# Refining a minibinder against NADPH-dependent F420 reductase

The target is NADPH-dependent F420 reductase from Actinomycetes.

Target sequence: MPGLNPVDSDSLAEQIQRALPGTKVVKTFCTQEQETVIDPGHIGGGDHTMFVSGDHHGAKQTAIGLLHEYGWSDVIDLGGLGNARAQEMYAHLHTAIGLALGGMGTHFGVKIVRSQDR

Starting binder: QSARELAKEVGLAVLLPGDSVEEAVKNYIGQDIFIVRSGYEKDPESNERFIRRLAEKVAERRNN

Computed backbone of the complex, before any changes:
């Protein structure tokens, strides 16, 4: 099982942003396996959710546009880069789910099911 | 042309699982976008394809 040290007050993405203050850092593409990121439709017809976090609106819009071009229709903007830690912590849950469903390499997607108020 | 060379030309920096943070910082100073991925699978062909598709799309958007 891959290791991850959960961090309440920091994240890899925030560490990188501090090291590169002039760069527009976006945390995304990380709650799913790489082949599914660029082709979400191969799981559940693409009916699952991706996330973005970052402090730079324009850079987030670029990332969202790329996700749409790959076929993601449900992208949630989590707000500032501080929320990158939530995406990074999800790696443990993703691994645990995969192992429970059939072992390492099991493919699945996460869908945020909302109330009917939409 | 490698996918990372193409990405660098269009100002896209992507950190993948297994990349050194220290090397990424050194190599990507001055880049406009730094998309930080995490995850547990690494496959050189998958990484190459992923970065290439990202870099090509960024290039298309900058030319429009």
């Amino acid at each position: 099982m891959p290791g991850l040290n959960p961090v309440d007050s920091d994240s890899l993405a925030e560490q990188i942003q501090r090291a590169l203050p002039g760069t527009k850092v976006v945390k995304t593409f990380c709650t799913q396996e790489q082949e599914t990121v660029i082709d979400p439709g191969h799981i559940g017809g693409g009916d699952h959710t991706m996330f973005v976090s970052g402090d730079h609106h324009g850079a987030k819009q670029t990332a969202i546009g790329l996700l749409h071009e790959y076929g993601w229709s449900d992208v949630i903007d989590l707000g500032g880069l501080g929320n990158a830690r939530a995406q990074e912590m999800y790696a443990h849950l993703h691994t645990a789910i995969g192992l429970a469903l059939g072992g390492m390499g099991t493919h699945f997607g996460v869908k945020i099911v909302r109330s009917q108020d939409r | 042309q490698s996918a990372r060379e193409l990405a660098k030309e269009v100002g896209l920096a992507v950190l993948l699982p297994g990349d050194s943070v220290e090397e990424a910082v050194k190599n990507y100073i001055g880049q406009d976008i730094f998309i930080v991925r995490s995850g547990y699978e690494k496959d050189p062909e998958s990484n190459e394809r992923f970065i290439r598709r990202l870099a090509e799309k960024v290039a298309e958007r900058r030319n429009n």

Every structure here, and every verdict on whether a change strengthens, weakens or maintains binding, is computed rather than measured.

## The binder's loops and outer contacts

Step 1 makes the binder changes Lys42Tyr and Asn47Asp. Lys42, in a loop, has no steady partner, while Asn47, in helix 3, hydrogen bonds to target Gln34. The pair comes out behind in the prediction, so the starting design remains the baseline, which is replaced only when a variant comes out ahead. Asp47 keeps the hydrogen bond and Tyr42 finds no partner. Packing lost elsewhere, against target Leu20 and Cys30, may contribute.

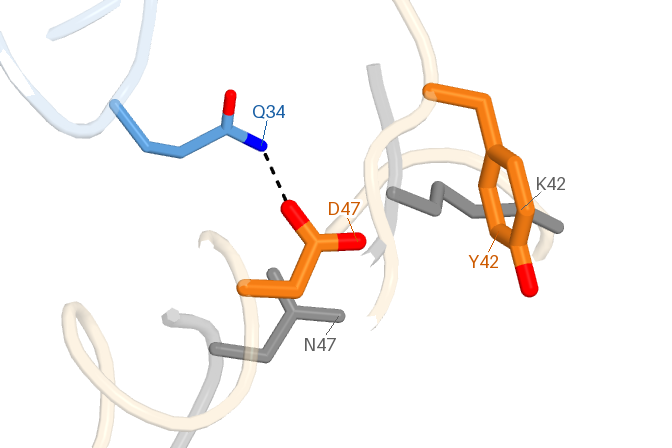
Asn47Asp and Lys42Tyr with target Gln34, showing old side chains in gray, new ones in orange and target residues in blue. The close-ups each come from a single predicted structure, whose polar contacts are dashed; some don't hold up in repeat predictions, and the text doesn't count them.

Step 2 combines Glu41Arg with Asn47Thr. Loop residue Glu41 lies near the like-charged target Glu33, and Asn47 bonds to target Gln34. The prediction puts this variant behind the baseline. It has no reliable bound pose, so contacts cannot explain why.

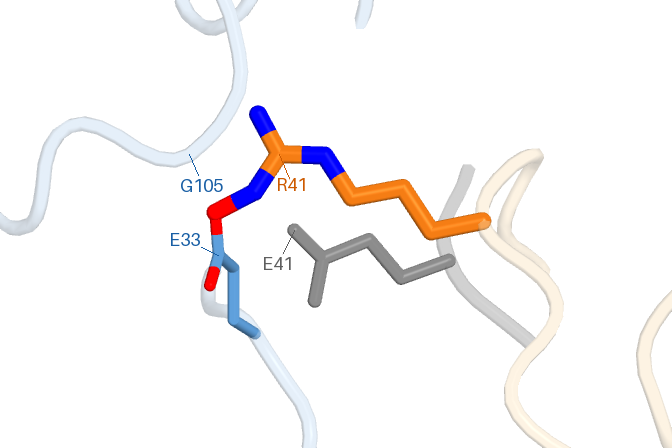
Glu41Arg beside target Glu33 and Gly105.

Step 3 tries Leu15Trp and Tyr40Ser. Leu15, in strand 1, rests against target Leu12 and Ile16, and loop residue Tyr40 touches target Pro2. The predicted result is about level, and the baseline stays. Trp15 keeps the same partners, suggesting that this hydrophobic patch accepts a larger group, while Ser40 makes no lasting contact.

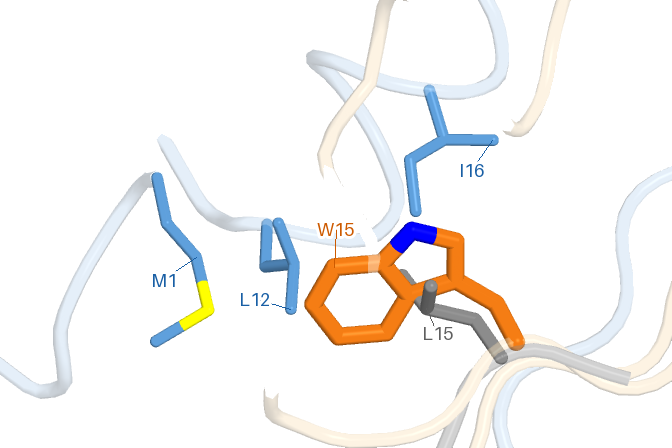
Leu15Trp with target Met1, Leu12 and Ile16.

Step 4 introduces Val21Met and Gln31Arg. Val21, in helix 2, meets target Ile16, and loop residue Gln31 bonds through its backbone to target Thr23. This design falls behind in the prediction. Its placement on the target is uncertain, leaving the cause open.

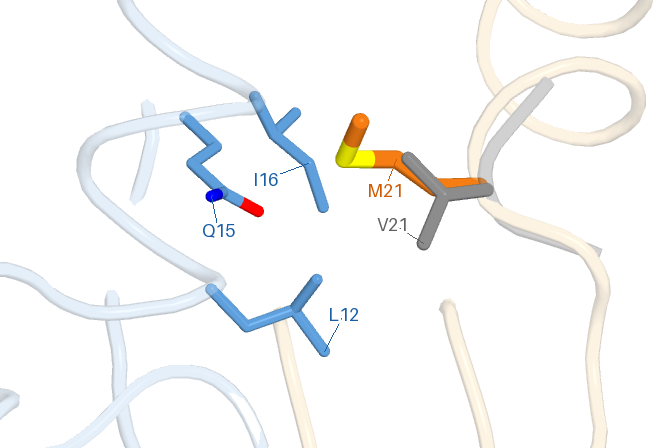
Val21Met near target Leu12, Gln15 and Ile16.

Step 5 pairs Glu41Arg with Arg61Ser, replacing the glutamate near target Glu33 and a helix 3 arginine that forms a salt bridge with target Glu69. The prediction is roughly a tie, and neither change is kept. Neither new residue touches the target steadily. The salt bridge may be dispensable, or relief of the repulsion may offset its loss.

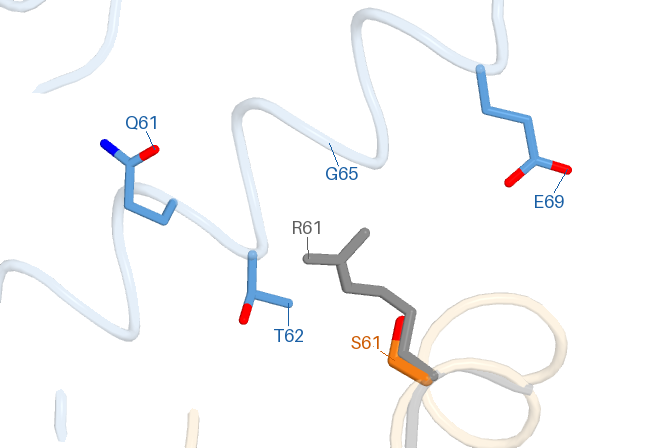
Arg61Ser with target Gln61, Thr62, Gly65 and Glu69.

Step 6 alters loop neighbors with Gly39Tyr and Tyr40Leu. Gly39 has no regular partner, and Tyr40 lies against target Pro2. The variant comes out behind in the prediction. No dependable pose emerges; the loop may need glycine's flexibility, but that change is not tested alone.

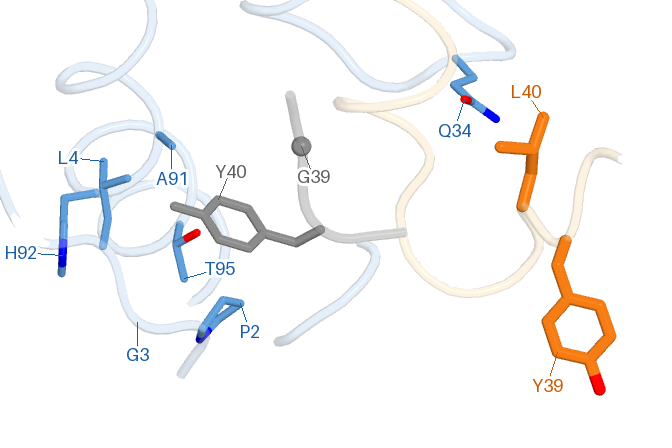
Gly39Tyr and Tyr40Leu laid onto the earlier design's pose, near target residues including Pro2, Gln34 and Thr95.

## Strand 2 and helix 3 around target Phe29 and Gln34

Step 7 changes strand 2 with Phe34Val and Arg37Lys. Phe34 touches target Ile16, Thr23 and Val25 and pairs its backbone with target Lys24 and Val26. Arg37 lies against target Phe29, Cys30 and Gln34, bonding to the last and to the backbone of Phe29 and Gln32. The pair comes out ahead in the prediction and becomes the baseline.

Val34 keeps the backbone pairing and the Thr23 contact, while Lys37 keeps the packing and the Phe29 bond. Binder Asp32 gains a salt bridge with target Lys24. Valine favors strands and may steady the pairing, though either change could be responsible.

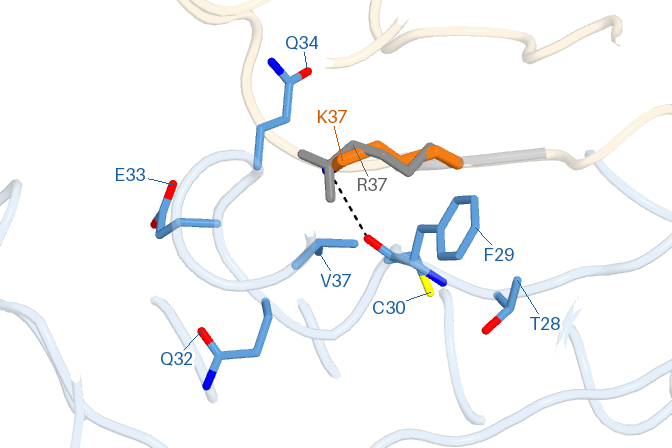
Arg37Lys among target residues including Phe29, Cys30, Gln32 and Gln34.

Step 8 applies Lys42Glu and Leu54Ile. In the new baseline, Lys42 forms a salt bridge with target Glu33 and touches Gln34. Leu54, in helix 3, sits against target Phe29 and Tyr70, with a backbone bond to the latter. The prediction places this variant far ahead, and both changes are carried forward.

Glu42 bonds to the backbone of target Gln34, and Ile54 keeps both aromatic partners without the bond. Binder Val14 now reaches target Phe29, and Val36 pairs with target Thr28. A better anchored loop and a closer hydrophobic fit are both plausible causes.

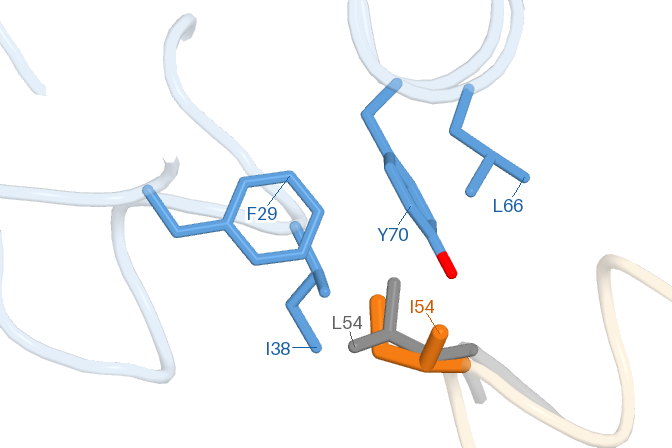
Leu54Ile with target Phe29, Ile38, Leu66 and Tyr70.

Step 9 tests Gln31Ala and Ser38Asp, which flank strand 2. The Gln31 backbone bonds to target Thr23, and Ser38 bonds to target Lys27. The result trails the baseline in the prediction. Ala31 keeps its bond, and Asp38 gains a salt bridge with Lys27 and a bond to the backbone of target Thr31. However, binder Val14 and Ile54 lose target Phe29 and Tyr70, respectively, so the polar gains may come at the expense of hydrophobic fit.

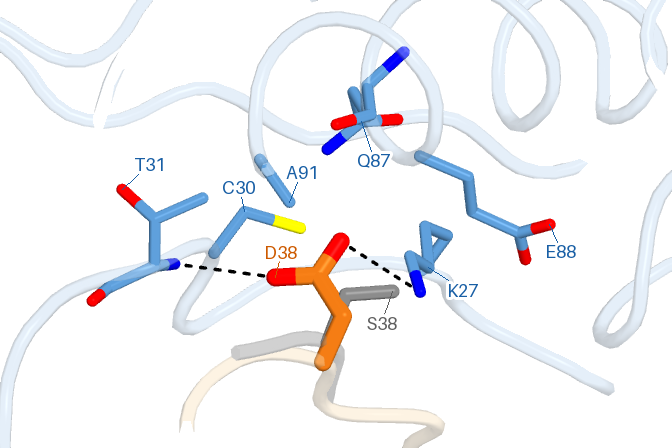
Ser38Asp near target residues including Lys27, Cys30, Thr31 and Ala91.

Step 10 makes Leu12Tyr and Glu42Leu. Binder Leu12, in strand 1, touches target Leu66, and Glu42 bonds to the backbone of target Gln34. This pair comes out far behind in the prediction. Tyr12 meets target Thr62 instead, and Leu42, whose side chain cannot hydrogen bond, has no stable contact. Either loss could matter.

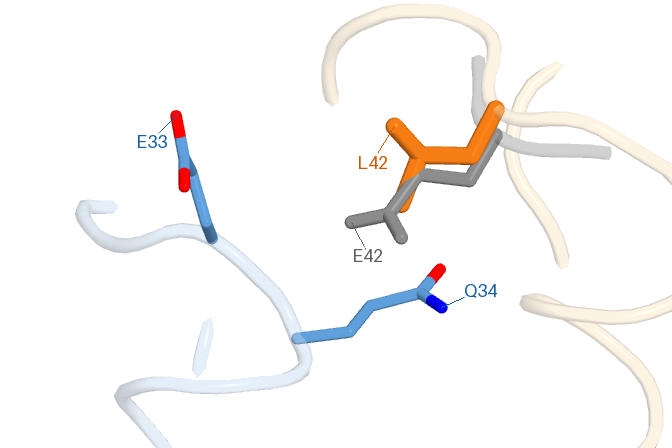
Glu42Leu beside target Glu33 and Gln34.

Step 11 combines Lys37Arg and Asn47Asp. Lys37 now lies against target Phe29 and Gln34 and bonds to the Gln32 backbone, while Asn47 bonds to Gln34. In the prediction, the variant lands behind. Arg37 adds hydrogen bonds and Asp47 keeps its own, so the contacts do not explain this. Asn47Asp also appears in step 1, hinting that a negative charge is unwelcome there.

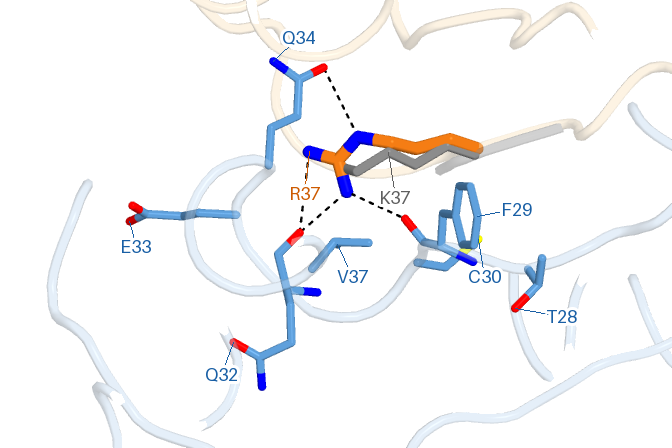
Lys37Arg among target residues including Phe29, Gln32 and Gln34.

Step 12 tries Lys37Trp, at that same site by target Phe29 and Gln34, with Val58Met, where helix 3 meets target Leu66. The design comes out behind in the prediction. Trp37 still packs but loses the bond to target Gln32, and Met58 only grazes Leu66. The larger side chains may fit these sites less well.

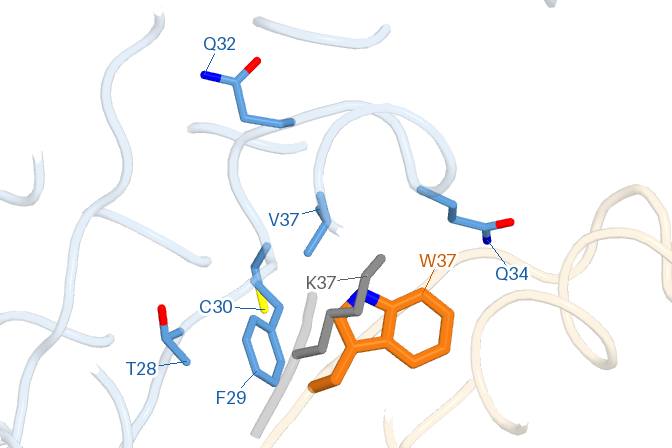
Lys37Trp with target residues including Phe29, Cys30 and Gln34.

## The paired strands and the hydrophobic face beside them

Step 13 introduces Leu12Val and Ile54Glu. Binder Leu12 contacts target Leu66, and Ile54 contacts target Phe29 and Tyr70. The prediction leaves this design far behind. Val12 keeps its partner, but Glu54 has none, and binder Val36 loses its pairing with target Thr28. A carboxylate probably suits this aromatic patch poorly.

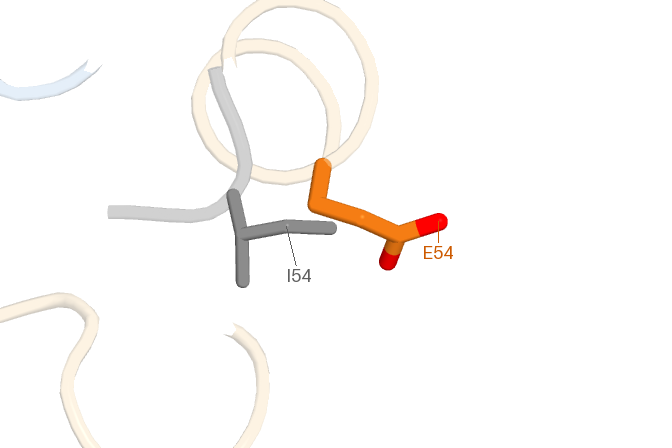
Ile54Glu with the old binder laid onto the new pose and no target residue near enough to draw.

Step 14 makes Val34Gln and Val36Phe. Together these valines pair with the target backbone at Lys24, Val26 and Thr28. Val34 also touches target Thr23, and Val36 touches target Leu12, Ala13 and Lys27. The variant falls far behind in the prediction. With no trustworthy pose, disruption of the strand pairing is only a guess.

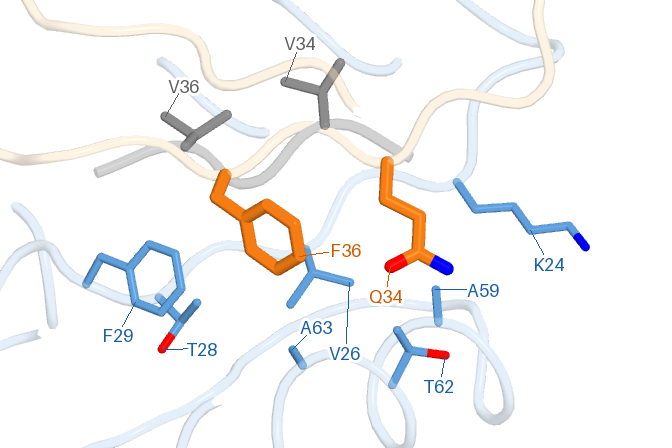
Val34Gln and Val36Phe near target residues including Lys24, Val26, Thr28 and Phe29.

Step 15 pairs Ile33Gln with Arg53Asn. Ile33, in strand 2, rests on target Ala59 and Thr62. Arg53, in helix 3, forms a salt bridge with target Glu35, touches Ile38 and bonds through its backbone to Tyr70. The pair comes out behind in the prediction. Gln33 loses Thr62, and Asn53 trades the salt bridge for more contact with Tyr70, apparently too little compensation.

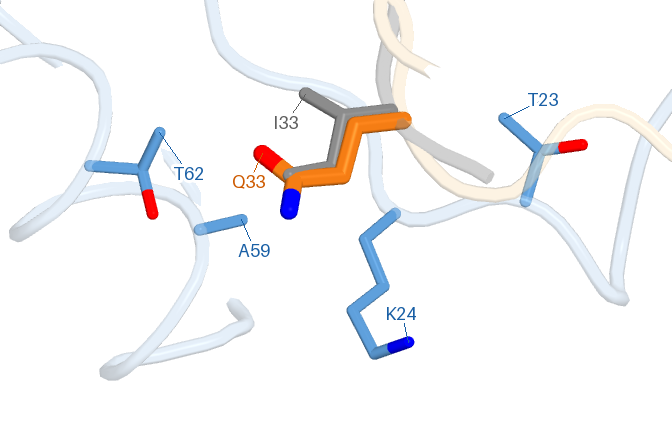
Ile33Gln with target Thr23, Lys24, Ala59 and Thr62.

Step 16 tests Leu15Val and Asp32Thr. Leu15 touches target Ile16, and loop residue Asp32 holds target Lys24 by backbone pairing and a salt bridge. The predicted result is far behind the baseline. Val15 still reaches Ile16, and Thr32 keeps only the backbone pairing. Packing against target Thr28 and Phe29 also thins, so several losses may add up.

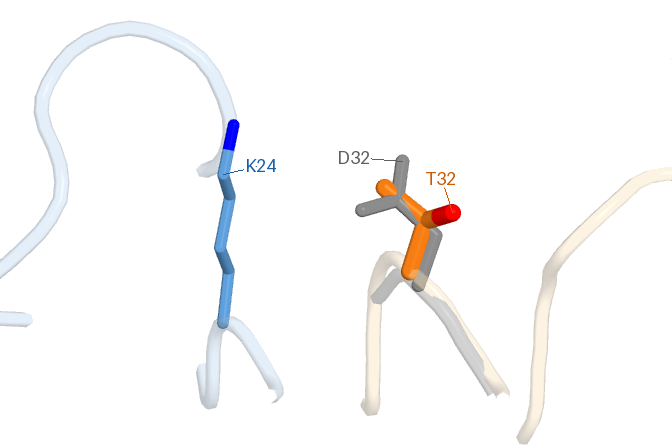
Asp32Thr beside target Lys24.

Step 17 combines Ile35Phe and Ile54Glu. Ile35, in strand 2, lies against target Thr28 and Phe29, and Ile54 against target Phe29 and Tyr70. This variant comes out far behind in the prediction. Phe35 reaches target Phe29, Ala63 and Leu66, while Glu54 leaves both aromatic rings for target Ile38. The echo of step 13 casts suspicion on the glutamate, although neither step isolates it.

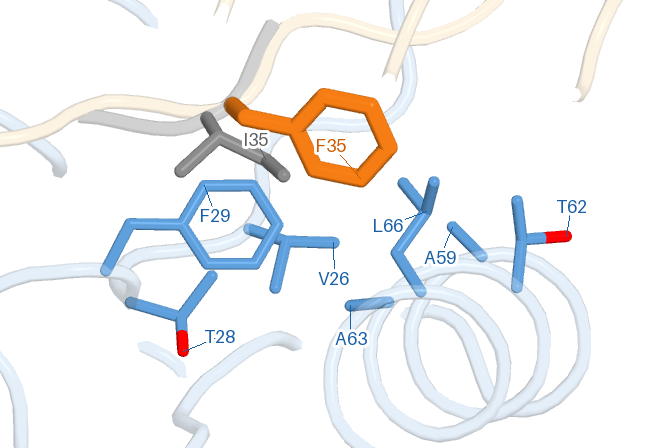
Ile35Phe among target residues including Thr28, Phe29, Ala63 and Leu66.

Step 18 applies Val36Arg and Arg53Tyr. Val36 pairs with target Val26 and Thr28, and Arg53 forms the salt bridge with target Glu35. The prediction puts the pair far behind. Arg36 contacts target Phe29, Cys30, Gln32 and Gln34, much as binder residue 37 did, and backbone pairing disappears at binder positions 32 and 36. This suggests that the strand has slipped. Tyr53 touches target Ile38 and Tyr70 but cannot form the salt bridge.

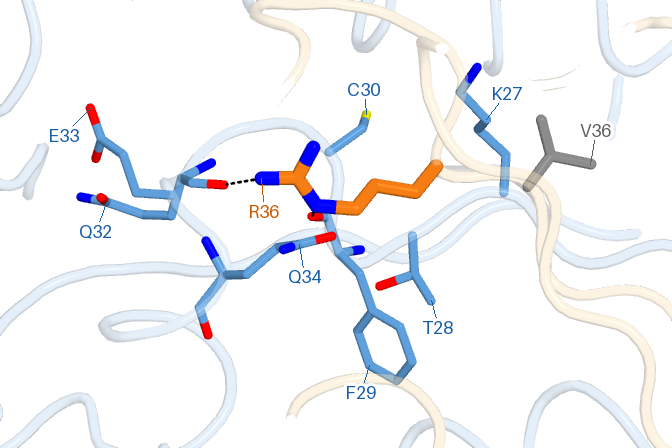
Val36Arg with target residues including Phe29, Cys30, Gln32 and Gln34.

Step 19 makes Asp32Glu and Ile35Val. Asp32 engages target Lys24, and Ile35 touches target Thr28 and Phe29. The variant comes out about level in the prediction and is not adopted. Val35 keeps both partners, and Glu32 keeps the backbone pairing without the salt bridge. Losing that bridge is therefore unlikely to explain step 16 alone.

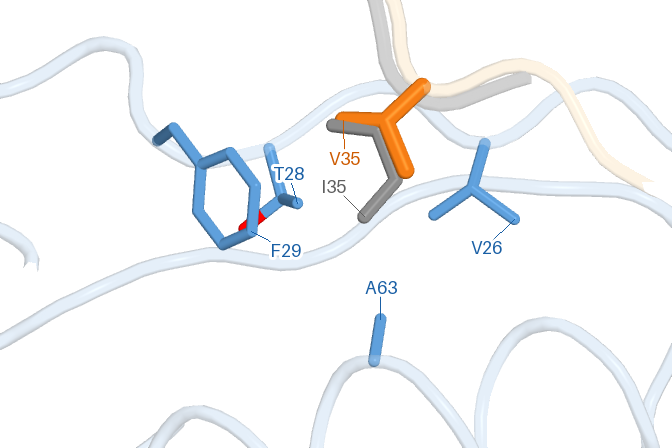
Ile35Val with target Val26, Thr28, Phe29 and Ala63.

## The whole interface

The best design is the baseline from step 8, carrying Phe34Val, Arg37Lys, Lys42Glu and Leu54Ile. It comes out far ahead of the start in the prediction, with a confidently modelled interface.

Final binder: QSARELAKEVGLAVLLPGDSVEEAVKNYIGQDIVIVKSGYEEDPESNERFIRRIAEKVAERRNN

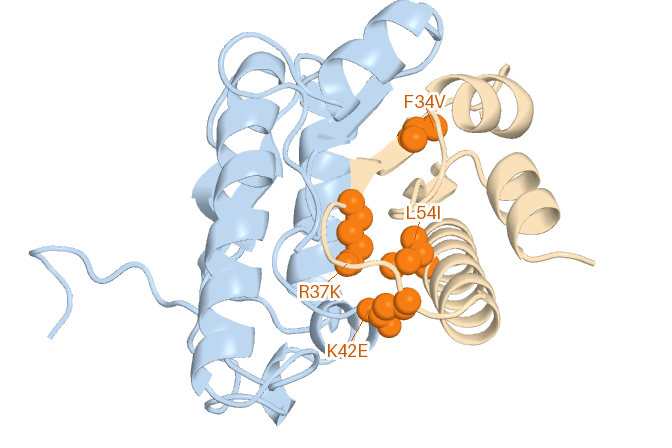
The final complex, with the target in pale blue, the binder in pale orange and side chains that differ from the start as orange spheres.

The predictions favor a binder whose residues 32 to 36 pair with the target backbone at Lys24, Val26 and Thr28. Compact, beta-branched hydrophobic side chains suit this stretch: Ile33, Val34, isoleucine or valine at 35, and Val36. Beside it, binder Leu12, Phe50, Ile54 and Val58 cover the hydrophobic face formed by target Phe29, Ile38, Leu66 and Tyr70. Leucine or tryptophan at binder position 15 suits target Ile16.

Around target Gln34, the favored binder residues are polar: Lys37, Glu42, Ser46 and Asn47. Binder Arg53 complements target Glu35.

Because the changes come in pairs, individual preferences remain inferences. The predictions argue most against glutamate at binder position 54 and large side chains at 36, and also against replacing Asn47. They favor preserving the strand pairing and hydrophobic fit over simply adding hydrogen bonds or salt bridges.